The target is a ketosteroid isomerase-like protein from Pseudomonadota.

Target sequence: MGADMETRLRALEDEAEIQRLAARFSDAVNERDVVAFRSLWADQDAVWEIGEPLPPRSEGRDAIVGMLEGLFVVKHYFMQMTHTGVIDIDGDRATARFAIREHGRGEDTFYDDELVRQPDGWRFRRRSYLYRFLDQGPFPGNTYPVRPR

Starting binder sequence: SRNEEIQKEVLVGEIEEVKEAVKSIDDMTQKEKEALINYIGVLMEGFDVTDEQRAELEAIIAELEAAL

Co-folded model of the target and the binder:
């Protein structure tokens, strides 16, 4: 009873934390918060990639941040929305899939994720961005500037 | 294949965004120019770029480097 309850509570807490990590990712990107973004990645062996069919990838937290900073230069506007993910936890490791919608260029994608538990919480070890739809046409409406930093 | 077609389409879009960003080169900070140079490098390493696309991207890098 007690050990089973503890195991079930840990599983719920882990799932909630991983869902929050994905939400923090989108929040950091949308707010151009490089410090918060960097903190989401594993200390060791972090990989950010545009998965199949796309080959570009960044290995290690410094390269991942560098890639993000480049994206901020070329993307005048975007808003990333993350849906609730499908998560599979196995001890100190997890896999997840999150459906993603990005405004600015009409994209429907997934992130396929590998996560690891570190002493201070769950972190992305690998995020693979998978296209399902891309519309490069103009997006109607008005945009507003990101708040100054 | 379909994957190859998606890669080509995405790359064309990425190059157009890079070209659009460079139009504002005089408004870019040194850090932004360095970040864009790195971004272009990642594109050329990841995608299978044509000789024409490579020449175009390398010319943009040279322009950014000259403006650092």
């Amino acid at each position: 009873m007690g050990a089973d309850m503890e195991t079930r509570l840990r599983a719920l807490e882990d799932e909630a934390e991983i869902q929050r990590l994905a939400a923090r990712f989108s929040d950091a990107v949308n707010e151009r918060d490089v410090v918060a973004f960097r903190s989401l990645w594993a200390d060791q062996d972090a990989v950010w990639e545009i998965g199949e069919p796309l080959p570009p990838r960044s290995e290690g937290r410094d390269a991942i941040v560098g890639m993000l900073e480049g994206l901020f230069v070329v993307k005048h506007y975007f808003m990333q929305m993350t849906h609730t993910g499908v998560i599979d936890i196995d001890g100190d490791r997890a896999t997840a899939r999150f459906a993603i919608r990005e405004h600015g260029r009409g994209e429907d994608t997934f992130y396929d994720d590998e996560l690891v538990r570190q002493p201070d919480g769950w972190r992305f070890r690998r995020r693979s961005y998978l296209y399902r739809f891309l519309d490069q046409g103009p997006f109607p409406g008005n945009t507003y500037p990101v708040r100054p930093r | 294949s379909r994957n190859e077609e998606i890669q080509k389409e995405v790359l064309v879009g990425e190059i157009e965004e890079v070209k659009e960003a460079v139009k504002s080169i005089d408004d870019m900070t040194q850090k932004e120019k360095e970040a864009l140079i790195n971004y272009i490098g990642v594109l050329m390493e990841g995608f299978d770029v044509t000789d024409e696309q490579r020449a175009e991207l390398e010319a943009i890098i040279a322009e950014l480097e000259a403006a650092l």

All structures and binding effects here are computed estimates that experiments would have to confirm.

After p.Glu17His/p.Met28Tyr/p.Tyr39Trp, how well does the starting binder bind?

Prediction: Probably far less well. Originally, binder Glu17 forms salt bridges with target Lys75 and Arg105, and binder Tyr39 rests on target Met67, Gly70, Leu71 and Val74. The variant cannot be placed reliably, so its contacts are unknown. The starting design remains the template, the best so far, on which the next trial builds.

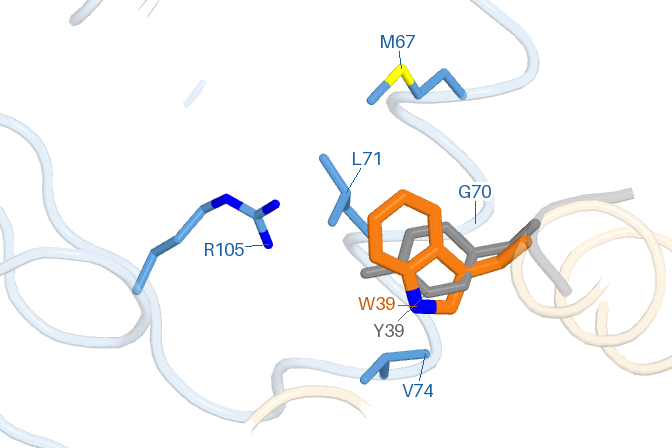
Binder p.Tyr39Trp beside target Met67, Gly70, Leu71, Val74 and Arg105, with the old side chain gray, the new orange and target residues blue. These views use one predicted model apiece and draw its polar contacts as dashes; the discussion ignores those that don't recur across predictions.

Does p.Glu14Gln/p.Phe47Met strengthen binding?

Prediction: No, binding stays about the same. Neutral Gln14 in the binder's first helix gives up the salt bridges to target Lys75 and Arg105. In the binder's loop, Met47 keeps target Pro56 but loses Leu54 and Pro55. These losses seem tolerable, and the template stays.

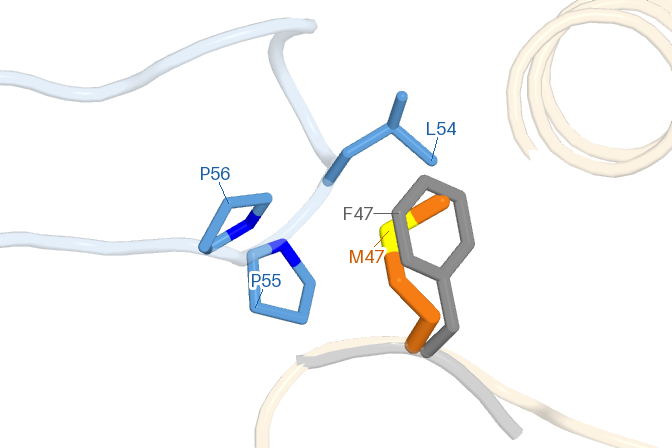
Binder p.Phe47Met near target Leu54, Pro55 and Pro56.

Would I regret ordering p.Ile6Leu/p.Gly46His, binding-wise?

Prediction: Not really; binding is about unchanged. Binder Leu6 loses isoleucine's contact with target Pro53, while His46, in the second helix, lies against target Pro55 and Pro56, which glycine only grazes. Gain and loss may cancel. Neither replacement is kept.

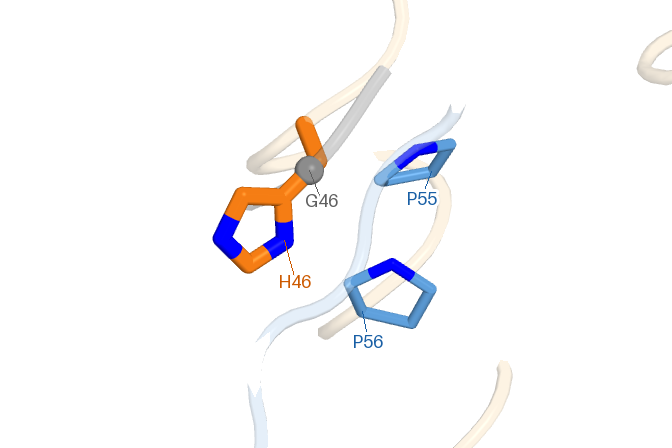
Binder p.Gly46His near target Pro55 and Pro56.

How does p.Glu32Ser/p.Gly46Arg change binding?

Prediction: It erodes binding. Binder Arg46 reaches target Pro56 and hydrogen-bonds to the Arg57 backbone, but the shorter Ser32 largely withdraws from target Val73, and binder Phe47 leaves target Leu54. The lost packing may outweigh the new bond. The template stands.

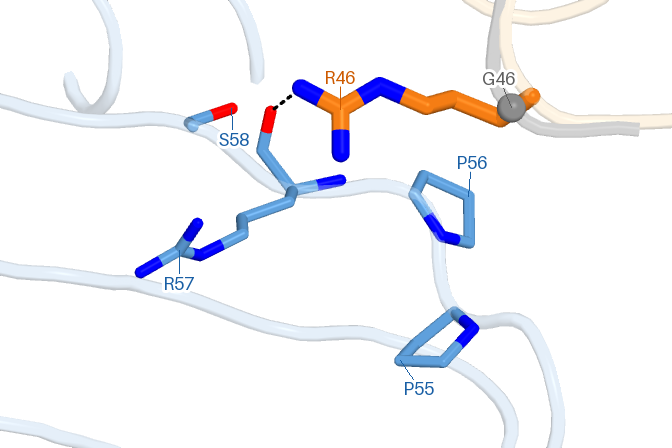
Binder p.Gly46Arg near target Pro55, Pro56, Arg57 and Ser58.

Does the p.Glu9Arg/p.Met28Leu variant lose affinity?

Prediction: No, it gains affinity. Before and after, binder position 9 only brushes target Gln136, and loop position 28 only brushes target Val73, so the contacts do not explain the gain. This variant becomes the template.

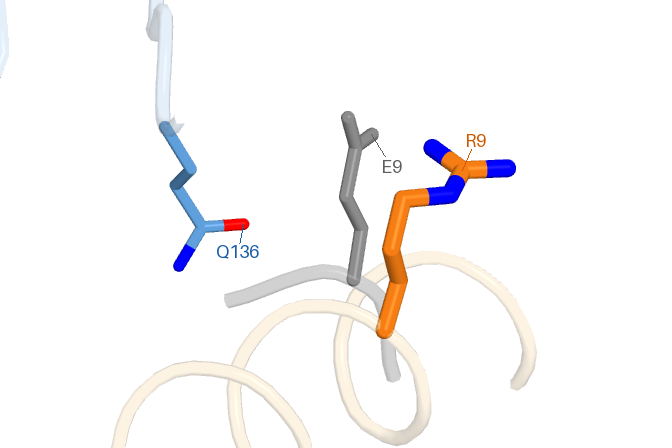
Binder p.Glu9Arg near target Gln136.

How well does the binder bind after p.Val22Ala/p.Phe47Tyr?

Prediction: Probably better than before. Binder position 22 has no lasting target contact with either side chain. Binder Tyr47 covers target Leu54, Pro55 and Pro56 just as phenylalanine does. Aromatic rings suit proline surfaces, but the unchanged contacts leave the improvement unexplained. Both replacements join the template.

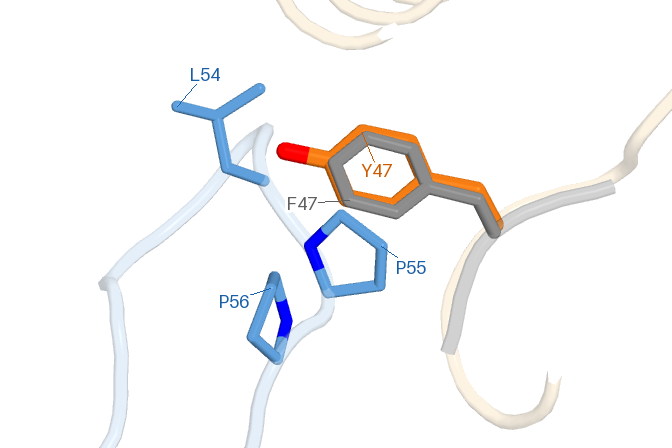
Binder p.Phe47Tyr near target Leu54, Pro55 and Pro56.

Is binding strengthened by p.Val18Phe/p.Gly46Asp?

Prediction: No, it gets much weaker. Binder Phe18 presses on target Val74, which binder Ala21 and Tyr39 no longer touch, suggesting that the larger ring crowds them out. Binder Asp46 sets a charge against target Pro55 and Pro56, which cannot compensate it. Either could be costly, and both are dropped.

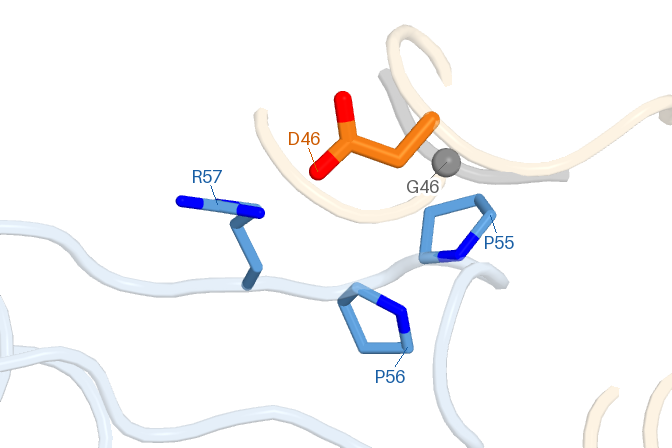
Binder p.Gly46Asp near target Pro55, Pro56 and Arg57.

Would ordering p.Asn3Asp/p.Glu17Val be a cause for regret?

Prediction: Probably; binding gets worse. Binder Asp3 keeps asparagine's contact with target Pro53. Binder Val17 trades the salt bridge with target Lys75 for nonpolar contact with Val74, and the missing charge pair is a plausible cause. The template is unchanged.

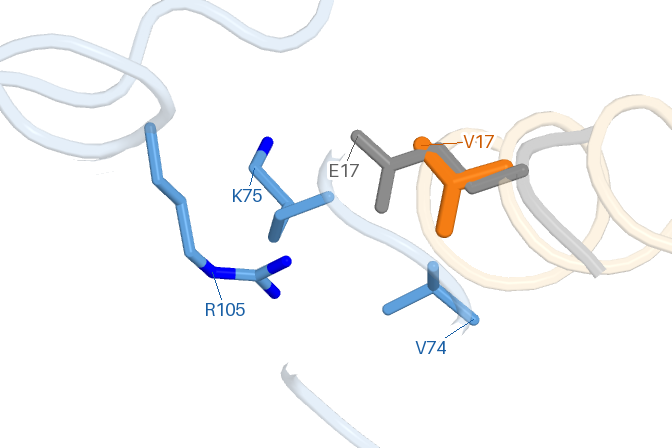
Binder p.Glu17Val near target Val74, Lys75 and Arg105.

What does p.Gly13His/p.Tyr47Leu do to binding?

Prediction: It erodes binding severely. Binder His13 adds bulk against target Arg105 and Leu134, and binder Gln7 shifts from target Pro55 to Leu54, so the first helix may be displaced. Binder Leu47 keeps tyrosine's partners, though without a flat ring. Neither replacement carries forward.

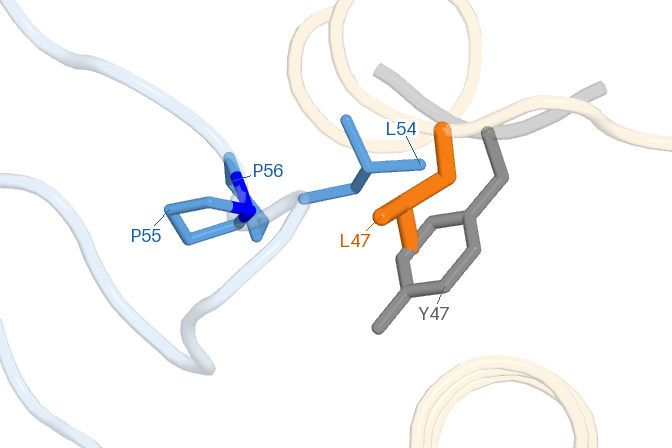
Binder p.Tyr47Leu near target Leu54, Pro55 and Pro56.

Is affinity lost with p.Leu28Met/p.Gly46Tyr/p.Tyr47Phe?

Prediction: Yes, affinity is lost. Binder Tyr46 spans target Pro55, Pro56 and Arg57 and hydrogen-bonds to the Arg57 backbone. However, binder Met28 loosens the contact leucine by now makes with target Val73, and Phe47 loses target Leu54. Undoing these earlier replacements may mask any benefit at position 46. The template stays.

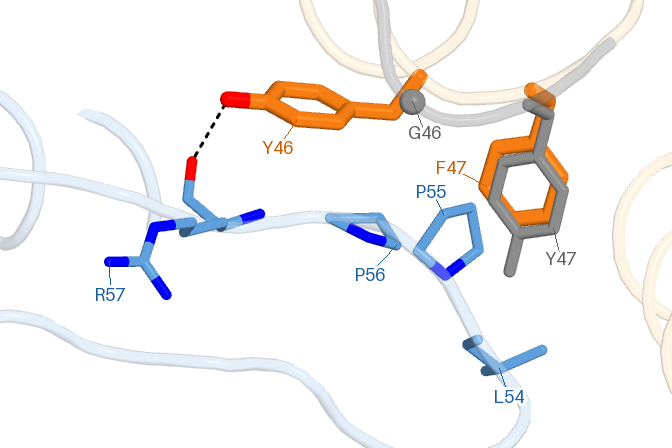
Binder p.Tyr47Phe and p.Gly46Tyr near target Leu54, Pro55, Pro56 and Arg57.

After p.Ile6Val/p.Val10Ala/p.Glu14Asn, how well does the binder bind?

Prediction: Probably less well. All three shorten side chains on the binder's first helix. Val6 loses target Pro53, Ala10 loses target Leu54, Leu134 and a hydrogen bond to Gln136, and Asn14 loses the salt bridge to target Lys75. A new salt bridge between binder Glu32 and target Arg149 apparently cannot compensate. The variant is set aside.

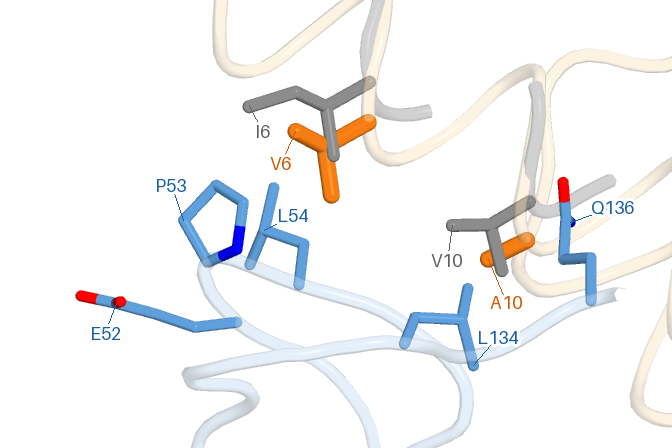
Binder p.Val10Ala and p.Ile6Val near target Glu52, Pro53, Leu54, Leu134 and Gln136.

Does p.Gln30Glu/p.Lys33Leu/p.Gly46Phe strengthen binding?

Prediction: Yes, it strengthens binding. Binder Phe46 lays a nonpolar ring across target Pro55, Pro56 and Arg57, where glycine only grazes Pro55. This is the likeliest explanation, although binder positions 30 and 33, with no steady target contact before or after, could contribute indirectly. All three enter the template.

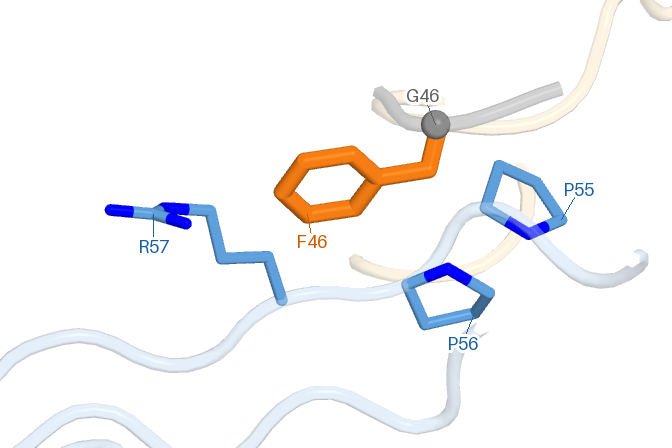
Binder p.Gly46Phe near target Pro55, Pro56 and Arg57.

Would I regret choosing p.Lys31Arg/p.Leu36Ile/p.Tyr39Trp?

Prediction: Probably; binding gets far worse. In the template's second helix, Lys31 pairs with target Glu69, Leu36 touches target Val73, and Tyr39 lies along the same target helix. The variant yields no trustworthy binding arrangement, so the cause cannot be traced. The template is retained.

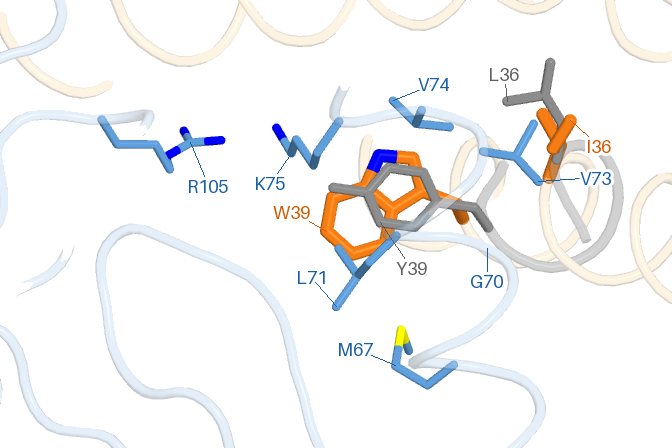
Binder p.Tyr39Trp and p.Leu36Ile near target Met67, Gly70, Leu71, Val73, Val74, Lys75 and Arg105.

In brief, how does p.Tyr39Phe/p.Phe46Met affect binding?

Prediction: It erodes binding. Binder Phe39 keeps tyrosine's partners but lacks its hydroxyl, while binder Met46 holds target Pro55 and Pro56 but loses Arg57. The reduced coverage may matter, though the two effects cannot be separated. Neither replacement is adopted.

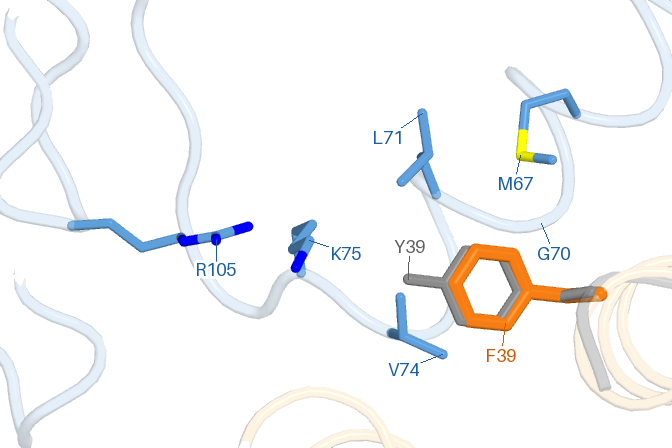
Binder p.Tyr39Phe near target Met67, Gly70, Leu71, Val74, Lys75 and Arg105.

Does the p.Gly13Phe/p.Tyr39Arg variant lose affinity?

Prediction: Yes, a great deal. Binder Arg39 loses target Met67 and Val74 and brings a positive charge near target Arg105, probably causing repulsion. Binder Phe13 meets target Leu134 and Gln136, while the binder's Val10 hydrogen bond and Glu14 salt bridge disappear, again suggesting crowding at position 13. The template holds.

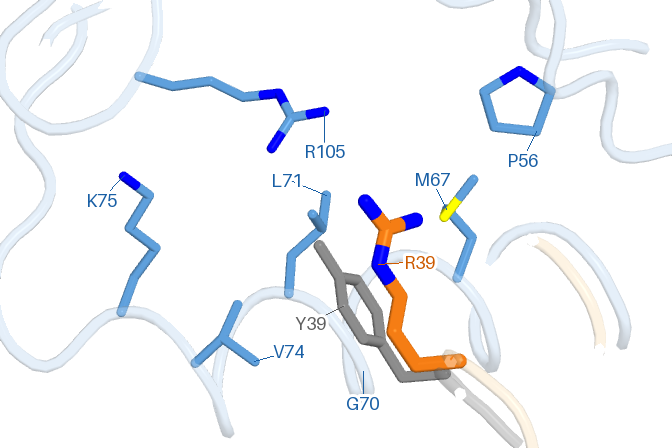
Binder p.Tyr39Arg near target Pro56, Met67, Gly70, Leu71, Val74, Lys75 and Arg105.

How well does the binder bind with p.Glu17Leu/p.Tyr39Trp?

Prediction: Probably far less well. Binder Leu17 touches target Lys75 and Gln136 but cannot form glutamate's salt bridge, and binder Glu14 also loses its bridge to target Lys75. Binder Trp39 keeps tyrosine's partners, though its larger ring may fit poorly. Both replacements are discarded.

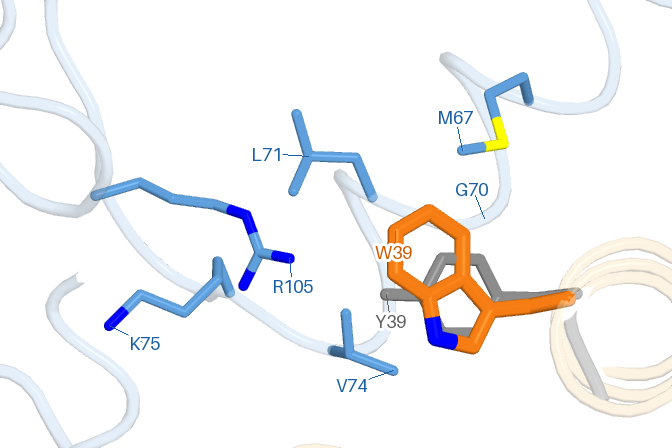
Binder p.Tyr39Trp near target Met67, Gly70, Leu71, Val74, Lys75 and Arg105.

The best design overall carries p.Glu9Arg/p.Val22Ala/p.Met28Leu/p.Gln30Glu/p.Lys33Leu/p.Gly46Phe/p.Phe47Tyr. It is predicted to bind far better than the start, with a confidently modelled interface.

Final binder sequence: SRNEEIQKRVLVGEIEEVKEAAKSIDDLTEKELEALINYIGVLMEFYDVTDEQRAELEAIIAELEAAL

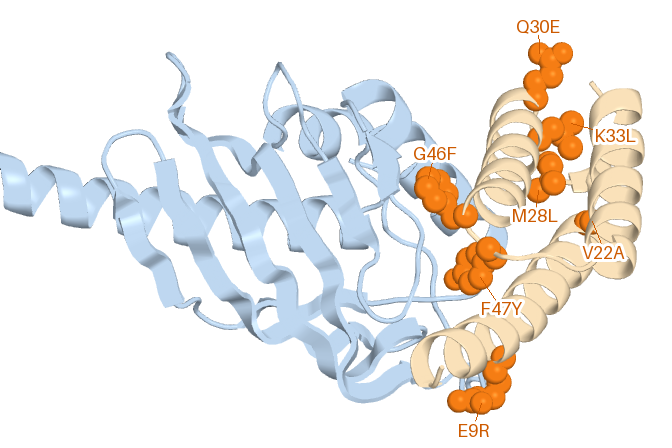
The whole final complex, with the target pale blue, the binder pale orange and side chains that differ from the start as orange spheres.

What does this target want from a binder? No trial isolates a single replacement, so the preferences are inferred. The predictions favor nonpolar cover for the target's Pro53 to Arg57 stretch, from binder Ile6 and Val10 and the aromatic pair Phe46 and Tyr47, with binder Gln7 hydrogen-bonding to the target Pro53 backbone. Along the target helix, they favor binder Tyr39 over Met67, Gly70, Leu71 and Val74, binder Leu28, Glu32 and Leu36 around Val73, and binder Lys31 opposite Glu69. Target Lys75 and Arg105 suit acidic partners, particularly binder Glu17; glutamine seems tolerated at binder position 14.

The predictions argue against bulk at binder positions 13 and 18, charge at 46, removing the acid at 17, and shortening the first helix's contact residues together. Every variant replacing binder Tyr39 is predicted to bind less well, and far less well with tryptophan or arginine.